Student: Which surface of the nitroreductase does this 77-residue minibinder cover? I have two sequences.
The target, a nitroreductase from unclassified Chloroflexota: MVEKIKDTQPPRGLARLGWRAPIWFYRLGLGSLLGGRFVLLNHIGRKSGQPRQAVLEVIQHNQETGAYVVASGFGEKSDWYQNVIAHPEITLQVKKKRLTAYAERLELSQATEVMLDYNRHHPAALRTLAGILGYRTDGSETDVRFLAGVIPIVALKPRIL
The starting binder: SLLFYVFFLLFILSKMVEGRELSKEAEEQLERIAKMAEKVQKMEESKSSSKEEIEVPFRELLFLVQFFQELLNREDD

The two are predicted to dock like this:
Amino acid sequence: MVEKIKDTQPPRGLARLGWRAPIWFYRLGLGSLLGGRFVLLNHIGRKSGQPRQAVLEVIQHNQETGAYVVASGFGEKSDWYQNVIAHPEITLQVKKKRLTAYAERLELSQATEVMLDYNRHHPAALRTLAGILGYRTDGSETDVRFLAGVIPIVALKPRIL
Amino acid sequence: SLLFYVFFLLFILSKMVEGRELSKEAEEQLERIAKMAEKVQKMEESKSSSKEEIEVPFRELLFLVQFFQELLNREDD
């Protein structure tokens, strides 16, 4: 009997996606690519205990606290969200840094202020996000306050503060 | 440039899936991501689309990436 082992897939990154990046892209360091718009979150599976990763868009970077604020667009059932609530001591890769940090869900008032600020700077992005999630919005303060109540907003607070 | 972020997202996803066997559902979502990334690239390179016009499919790409990560990192019951 031939034992069928699970084939180790060849590196299938951009080729698997049927897409080719220019050679200069591969010469850039990861830190240059993050640029502060995205963080790479390392989190712990709450059931499995396994290390896991997620790339998340930064919707606000608080300069006073150093916190990177992100949204759980799929709500409270999102696995990365529940993982960081269960195991809030996590690491981030952002810009050129690898940081230890603590994850904390913002209270409604703070989450609302973050979403209002996001809407002021990126109104098209907010409207698009709402549409993708099944909501229609004119971008009013009322709608933003509603969205802040259904989308968990999480601060990722670097320890070195 | 949005192309910078498209390449970044695809690179990170390629590293996250390296050496892993993906479910049929995950493979389907990866195909959707590839198609959306190509759409954003073509719009950006053609320069016929405004920044506002490209932002819509770019945000859709971000949504697909987030959804794919939910599948990849699912904590099964």

Tutor: Mostly a greasy one. The binder's first helix lies over target residues Leu17, Phe25, Leu30, Leu33, Phe38 and Val55. Its second helix adds a light contact at target Leu17. Its third helix runs past target Arg37 and Glu57, then along the loop from Phe74 to Asp79, where polar contacts matter more. Structures and binding effects alike are computed here, so take them as model predictions, not laboratory findings. Each replacement is tried on the parent, meaning the best design so far.

Student: Take L62F, in the binder's third helix. How would you rate it for affinity: positive, negative or null?

Tutor: In the parent, binder Leu62 rests against target Phe38. The prediction is negative, most likely, so the parent stays. Phe62 actually reaches more of the target: Phe38, Val55, Leu56 and Glu57. Elsewhere, binder Asn73 loses its hydrogen bond to the backbone of target Gln53, which may offset the gain.

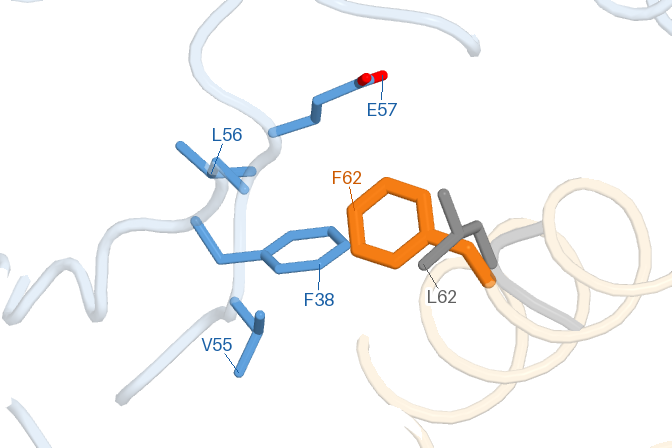
L62F in close-up, with the old side chain gray, the new one orange, and target residues Phe38, Val55, Leu56 and Glu57 blue. Here and below, any dashes link polar atoms that lie close in one sampled model; only those that persist from model to model count as bonds in the text.

Student: Next is E21M, in the loop after the first helix. Would it outcompete the parent for the target?

Tutor: Binder Glu21 has no steady contact with the target. Plausibly the variant would lose, and by a wide margin in the predictions, so it is dropped. The model can't settle on how the Met21 version docks. The contacts don't explain so large a drop.

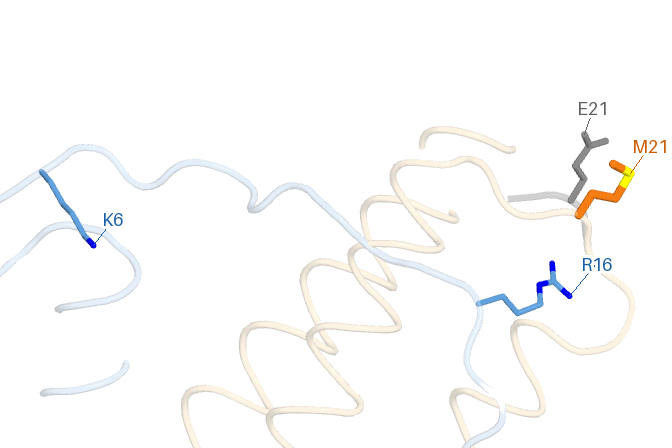
E21M in close-up, with target residues Lys6 and Arg16.

Student: Now R59Y, in the third helix. Would it hurt the binder's grip?

Tutor: Binder Arg59 pairs with target Glu57 and touches target Ala125, but it also sits near target Arg37, a like charge. No, the predicted grip improves, and Tyr59 joins the parent. It hydrogen-bonds with target Arg37, Glu57 and Tyr118, and rests on target Ala125 and Thr128. A likely reason is that tyrosine keeps polar contacts there without placing a second positive charge beside Arg37.

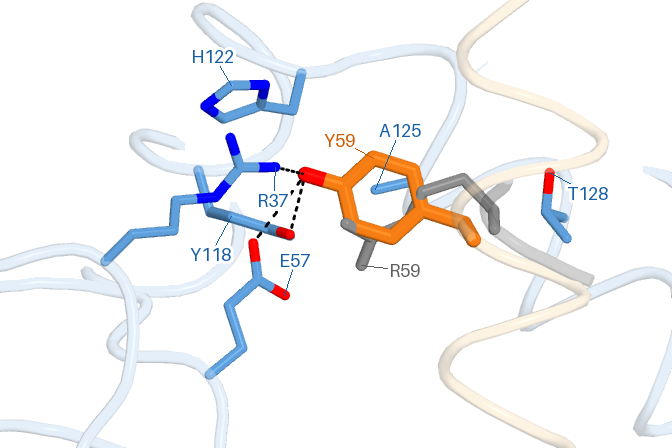
R59Y in close-up, with target residues Arg37, Glu57, Tyr118, His122, Ala125 and Thr128.

Student: L22F is back in the loop after the first helix. Where does it stand relative to the parent?

Tutor: Binder Leu22 has no steady contact with the target. The variant is predicted to be level with the parent, which is kept. Phe22 makes no steady contact either, which fits a position where side-chain size matters little to binding.

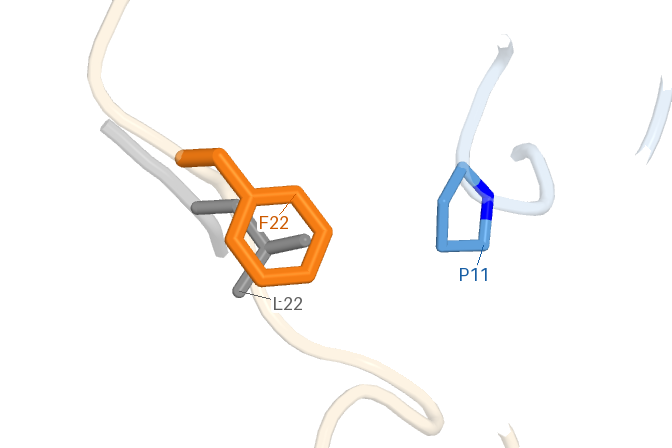
L22F in close-up, with target residue Pro11.

Student: Position 62 again, this time L62K. Better, worse or tie?

Tutor: In this parent, binder Leu62 touches target Phe38 and Glu57. The predicted tag is worse, by a lot, and the replacement is discarded. No dependable docked arrangement emerges for Lys62. Perhaps a charged side chain is a poor substitute for a greasy one against Phe38, even with the acidic Glu57 nearby.

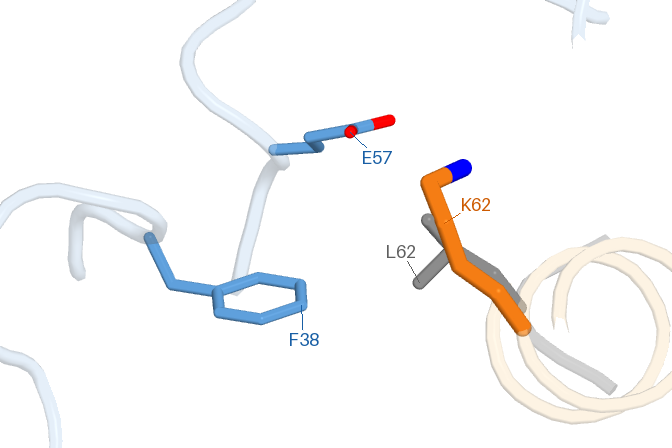
L62K in close-up, with target residues Phe38 and Glu57.

Student: What about F63L, one residue along? Positive, negative or null for affinity?

Tutor: Binder Phe63 lies against target Phe74, Leu129 and Ile132. Null, most likely, in the model's view, and the parent stays. Leu63 gives up Phe74 but meets target Thr128 while keeping Leu129 and Ile132. It seems a smaller greasy side chain serves about as well here.

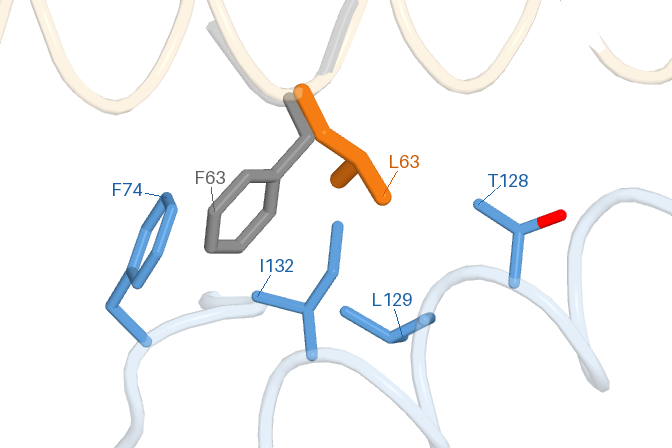
F63L in close-up, with target residues Phe74, Thr128, Leu129 and Ile132.

Student: This trial pairs two replacements in the third helix, Y59R + E70D. Would the variant outcompete the parent?

Tutor: Binder Tyr59 has the contacts we just met. Binder Glu70 hydrogen-bonds with target Ser78 and with the backbone of target Asp79, despite the like charge of Asp79. Plausibly the pair would lose, by prediction, and neither change is kept. Arg59 recovers its salt bridge with target Glu57 but again sits near target Arg37, while Asp70 keeps Glu70's hydrogen bonds. The returning like charge is a reasonable suspect, though the pair can't be separated.

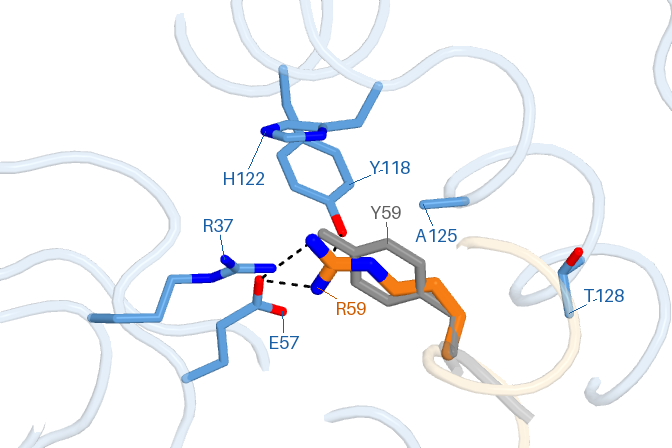
Y59R in close-up, with target residues Arg37, Glu57, Tyr118, His122, Ala125 and Thr128.

Student: Another pair: F4Y in the first helix + L30R in the second. Would it hurt the grip?

Tutor: Binder Phe4 contacts target Trp24 and Leu33, and binder Leu30 only grazes target Leu14 and Leu17. Yes, binding is predicted to weaken, so the parent stands. Tyr4 keeps Leu33 but loses Trp24, and Arg30 finds no steady partner. The binder also shifts, and its Phe7 and Phe11 both lose target Phe25. More polar side chains may suit this greasy area poorly, but the trial can't say which one costs more.

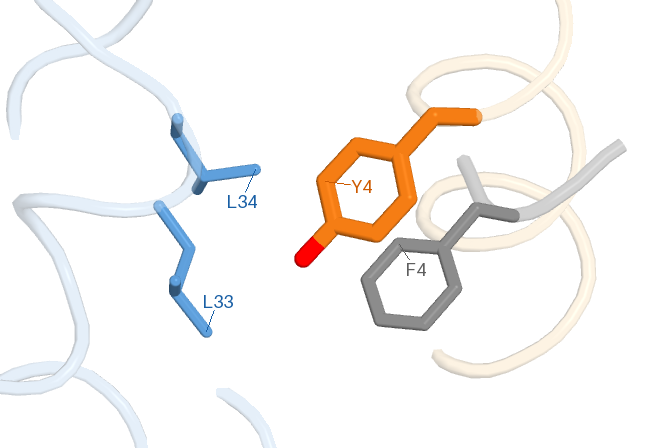
F4Y in close-up, with the old binder laid onto the new pose and target residues Leu33 and Leu34.

Student: Then F7Y in the first helix + F63K in the third. Where does that stand relative to the parent?

Tutor: Binder Phe7 leans on target Phe25, and binder Phe63 on target Phe74, Leu129 and Ile132. The variant is predicted to fall far behind, and the parent is unchanged. Tyr7 gains neighbors, touching target Trp19, Ala21, Pro22 and Phe25. Lys63 reaches only target Thr128 and Ile132, and binder Tyr59 loses its hydrogen bonds to target Glu57 and Tyr118. A charge at 63, beside greasy residues, is a plausible culprit, but F7Y came with it.

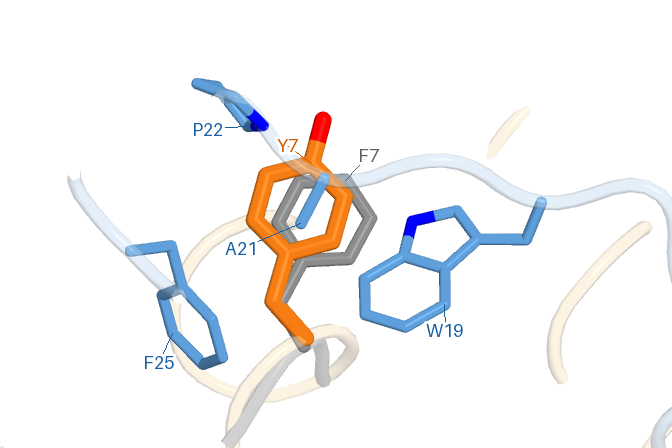
F7Y in close-up, with target residues Trp19, Ala21, Pro22 and Phe25.

Student: Q69L, in the third helix. Better, worse or tie?

Tutor: Binder Gln69 sits on target Ala54, and its side chain hydrogen-bonds to the backbone of target Val55. Worse, according to the predictions, so glutamine stays. Leu69 touches both Ala54 and Val55, but it can't make that hydrogen bond, which probably accounts for the loss.

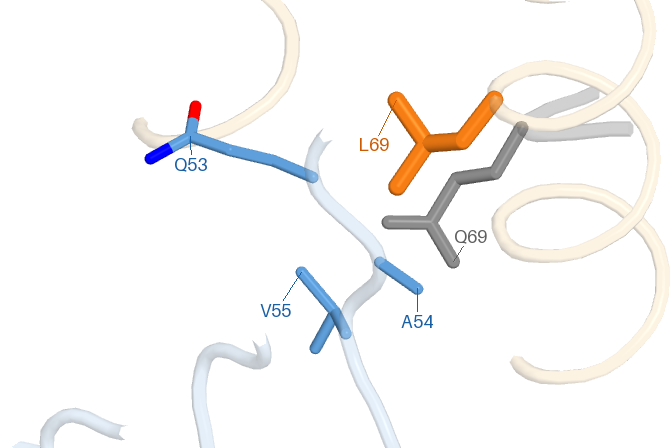
Q69L in close-up, with target residues Gln53, Ala54 and Val55.

Student: F58D, also in the third helix: positive, negative or null?

Tutor: Binder Phe58 brushes target Arg37 and Phe38 only lightly. Negative, most likely, and the predicted loss is large, so the parent is kept. The model finds no trustworthy docking for Asp58. A negative charge might have been expected to suit Arg37, and such light contacts don't account for the size of the loss.

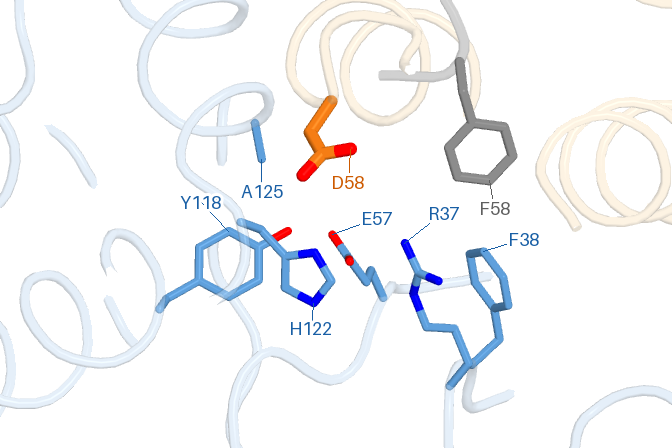
F58D in close-up, laid onto the earlier design's pose, with target residues Arg37, Phe38, Glu57, Tyr118, His122 and Ala125.

Student: Position 58 returns in a pair, I33W in the second helix + F58Q. Would it outcompete the parent?

Tutor: Binder Ile33 has no steady target contact, and Phe58 has only those light ones. Plausibly it would lose, the model suggests, and the parent remains. Neither Trp33 nor Gln58 holds a steady contact. The pose shifts too, costing the first helix its Phe8 contact with target Phe38, Phe11 with Leu30, and Ile12 with Val55. Those losses fit the result, but they can't be assigned to one replacement.

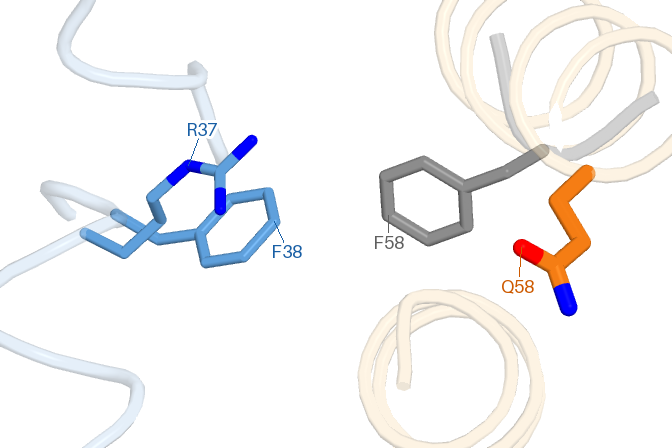
F58Q in close-up, with target residues Arg37 and Phe38.

Student: L10R, in the first helix. Would it hurt the grip?

Tutor: Binder Leu10 nestles against target Leu17 and Trp19. Yes, it is predicted to weaken binding, so leucine stays. Arg10 keeps Leu17 but loses Trp19, and binder Phe4 loses target Trp24. A charged side chain is probably ill suited to such greasy surroundings.

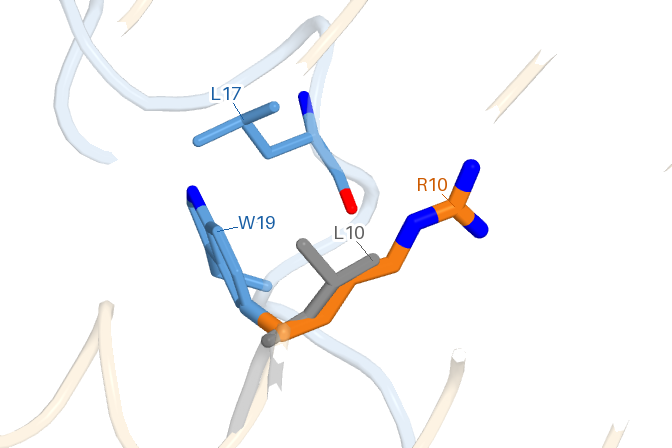
L10R in close-up, with target residues Leu17 and Trp19.

Student: Now E21K in the loop + Q66E in the third helix. Where does the pair stand?

Tutor: Binder Glu21 touches nothing steadily, while the side chain of binder Gln66 hydrogen-bonds to the backbone of target Val55. The pair is predicted to be ahead, and both replacements enter the parent. Lys21 still has no steady contact. Glu66 switches its hydrogen bond to the backbone of target Gly73, which may help, but no trial separates it from E21K.

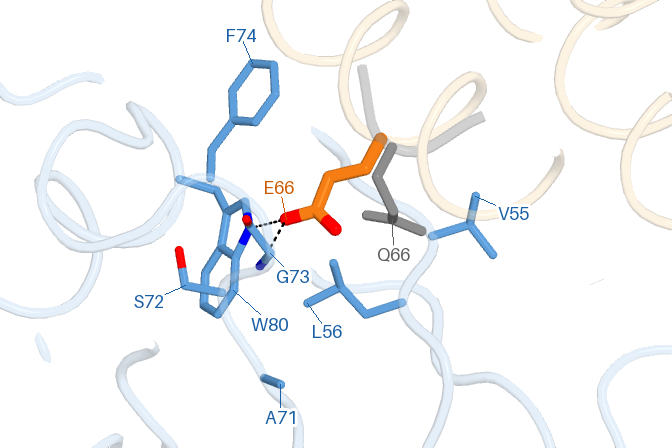
Q66E in close-up, with target residues Val55, Leu56, Ala71, Ser72, Gly73, Phe74 and Trp80.

Student: L62Y, at a position we've seen twice. Better, worse or tie?

Tutor: Binder Leu62 is against target Phe38 here. Better, by prediction, and Tyr62 is carried forward. It touches target Phe38, Leu56 and Glu57, and its side chain hydrogen-bonds to the backbone of Glu57. That bond, which Phe62 could not make, is the likely advantage, although L62F was tried on an earlier parent.

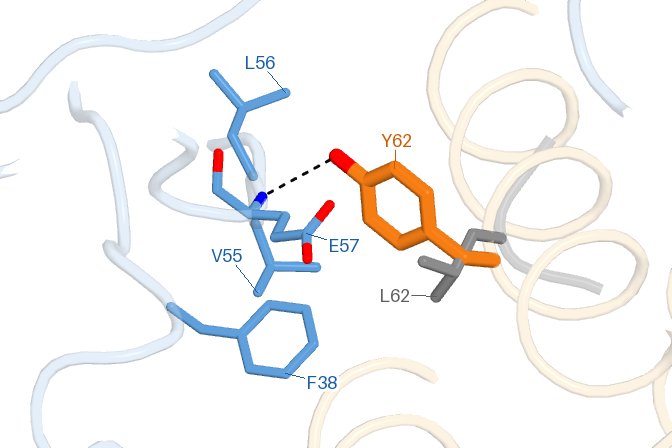
L62Y in close-up, with target residues Phe38, Val55, Leu56 and Glu57.

Student: And E70K, in the third helix: positive, negative or null?

Tutor: Binder Glu70 still hydrogen-bonds with target Ser78 and the backbone of target Asp79. Negative, most likely, with a large predicted loss, so glutamate stays. The model reaches no firm docked pose with Lys70. Removing a like charge near Asp79 might have looked helpful, so Glu70's hydrogen bonds probably matter more.

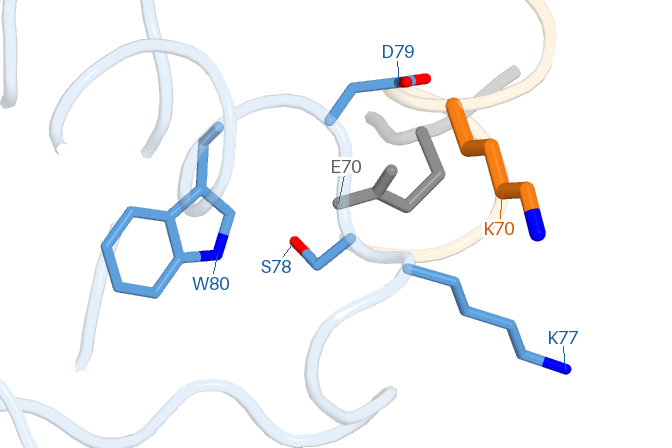
E70K in close-up, with target residues Lys77, Ser78, Asp79 and Trp80.

Student: So which design ends up best?

Tutor: The parent that gained L62Y. It carries R59Y, E21K, Q66E and L62Y, and is predicted to bind far better than the start.
The best design: SLLFYVFFLLFILSKMVEGRKLSKEAEEQLERIAKMAEKVQKMEESKSSSKEEIEVPFYELYFLVEFFQELLNREDD

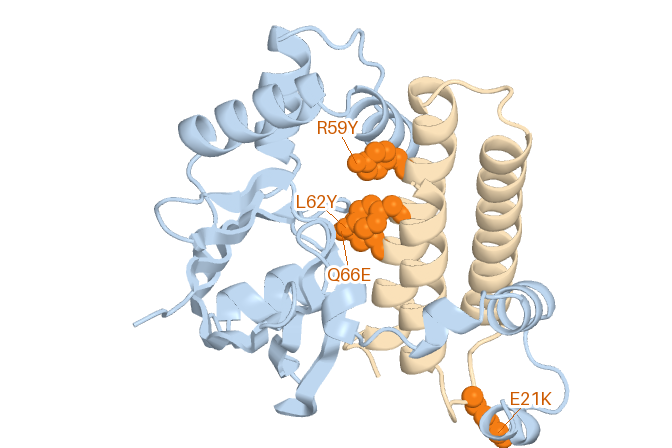
The whole final complex, with the target pale blue, the binder pale orange, and the side chains that differ from the start as orange spheres.

Student: What does this target want from a binder, then?

Tutor: The predictions favor a greasy first helix, with leucine at binder position 10 against target Leu17 and Trp19; arginine there is disfavored. Phe4 and Phe7 belong to the same greasy face, though their tyrosine versions were only tried in pairs. In the third helix, tyrosine is favored at 59 and 62, where it combines ring contacts with hydrogen bonds around target Arg37 and Glu57. Avoid lysine at 62, and be wary of arginine at 59. Position 63 accepts phenylalanine or leucine, while lysine looks risky on paired evidence. Keep glutamine at 69 and glutamate at 70 for their hydrogen bonds to the target. Phe58 is worth keeping even though its contacts are slight. Glu66 looks promising, but its gain is shared with Lys21. Position 21 also carries a warning: a residue with no steady contact can still matter, for reasons the contacts don't show.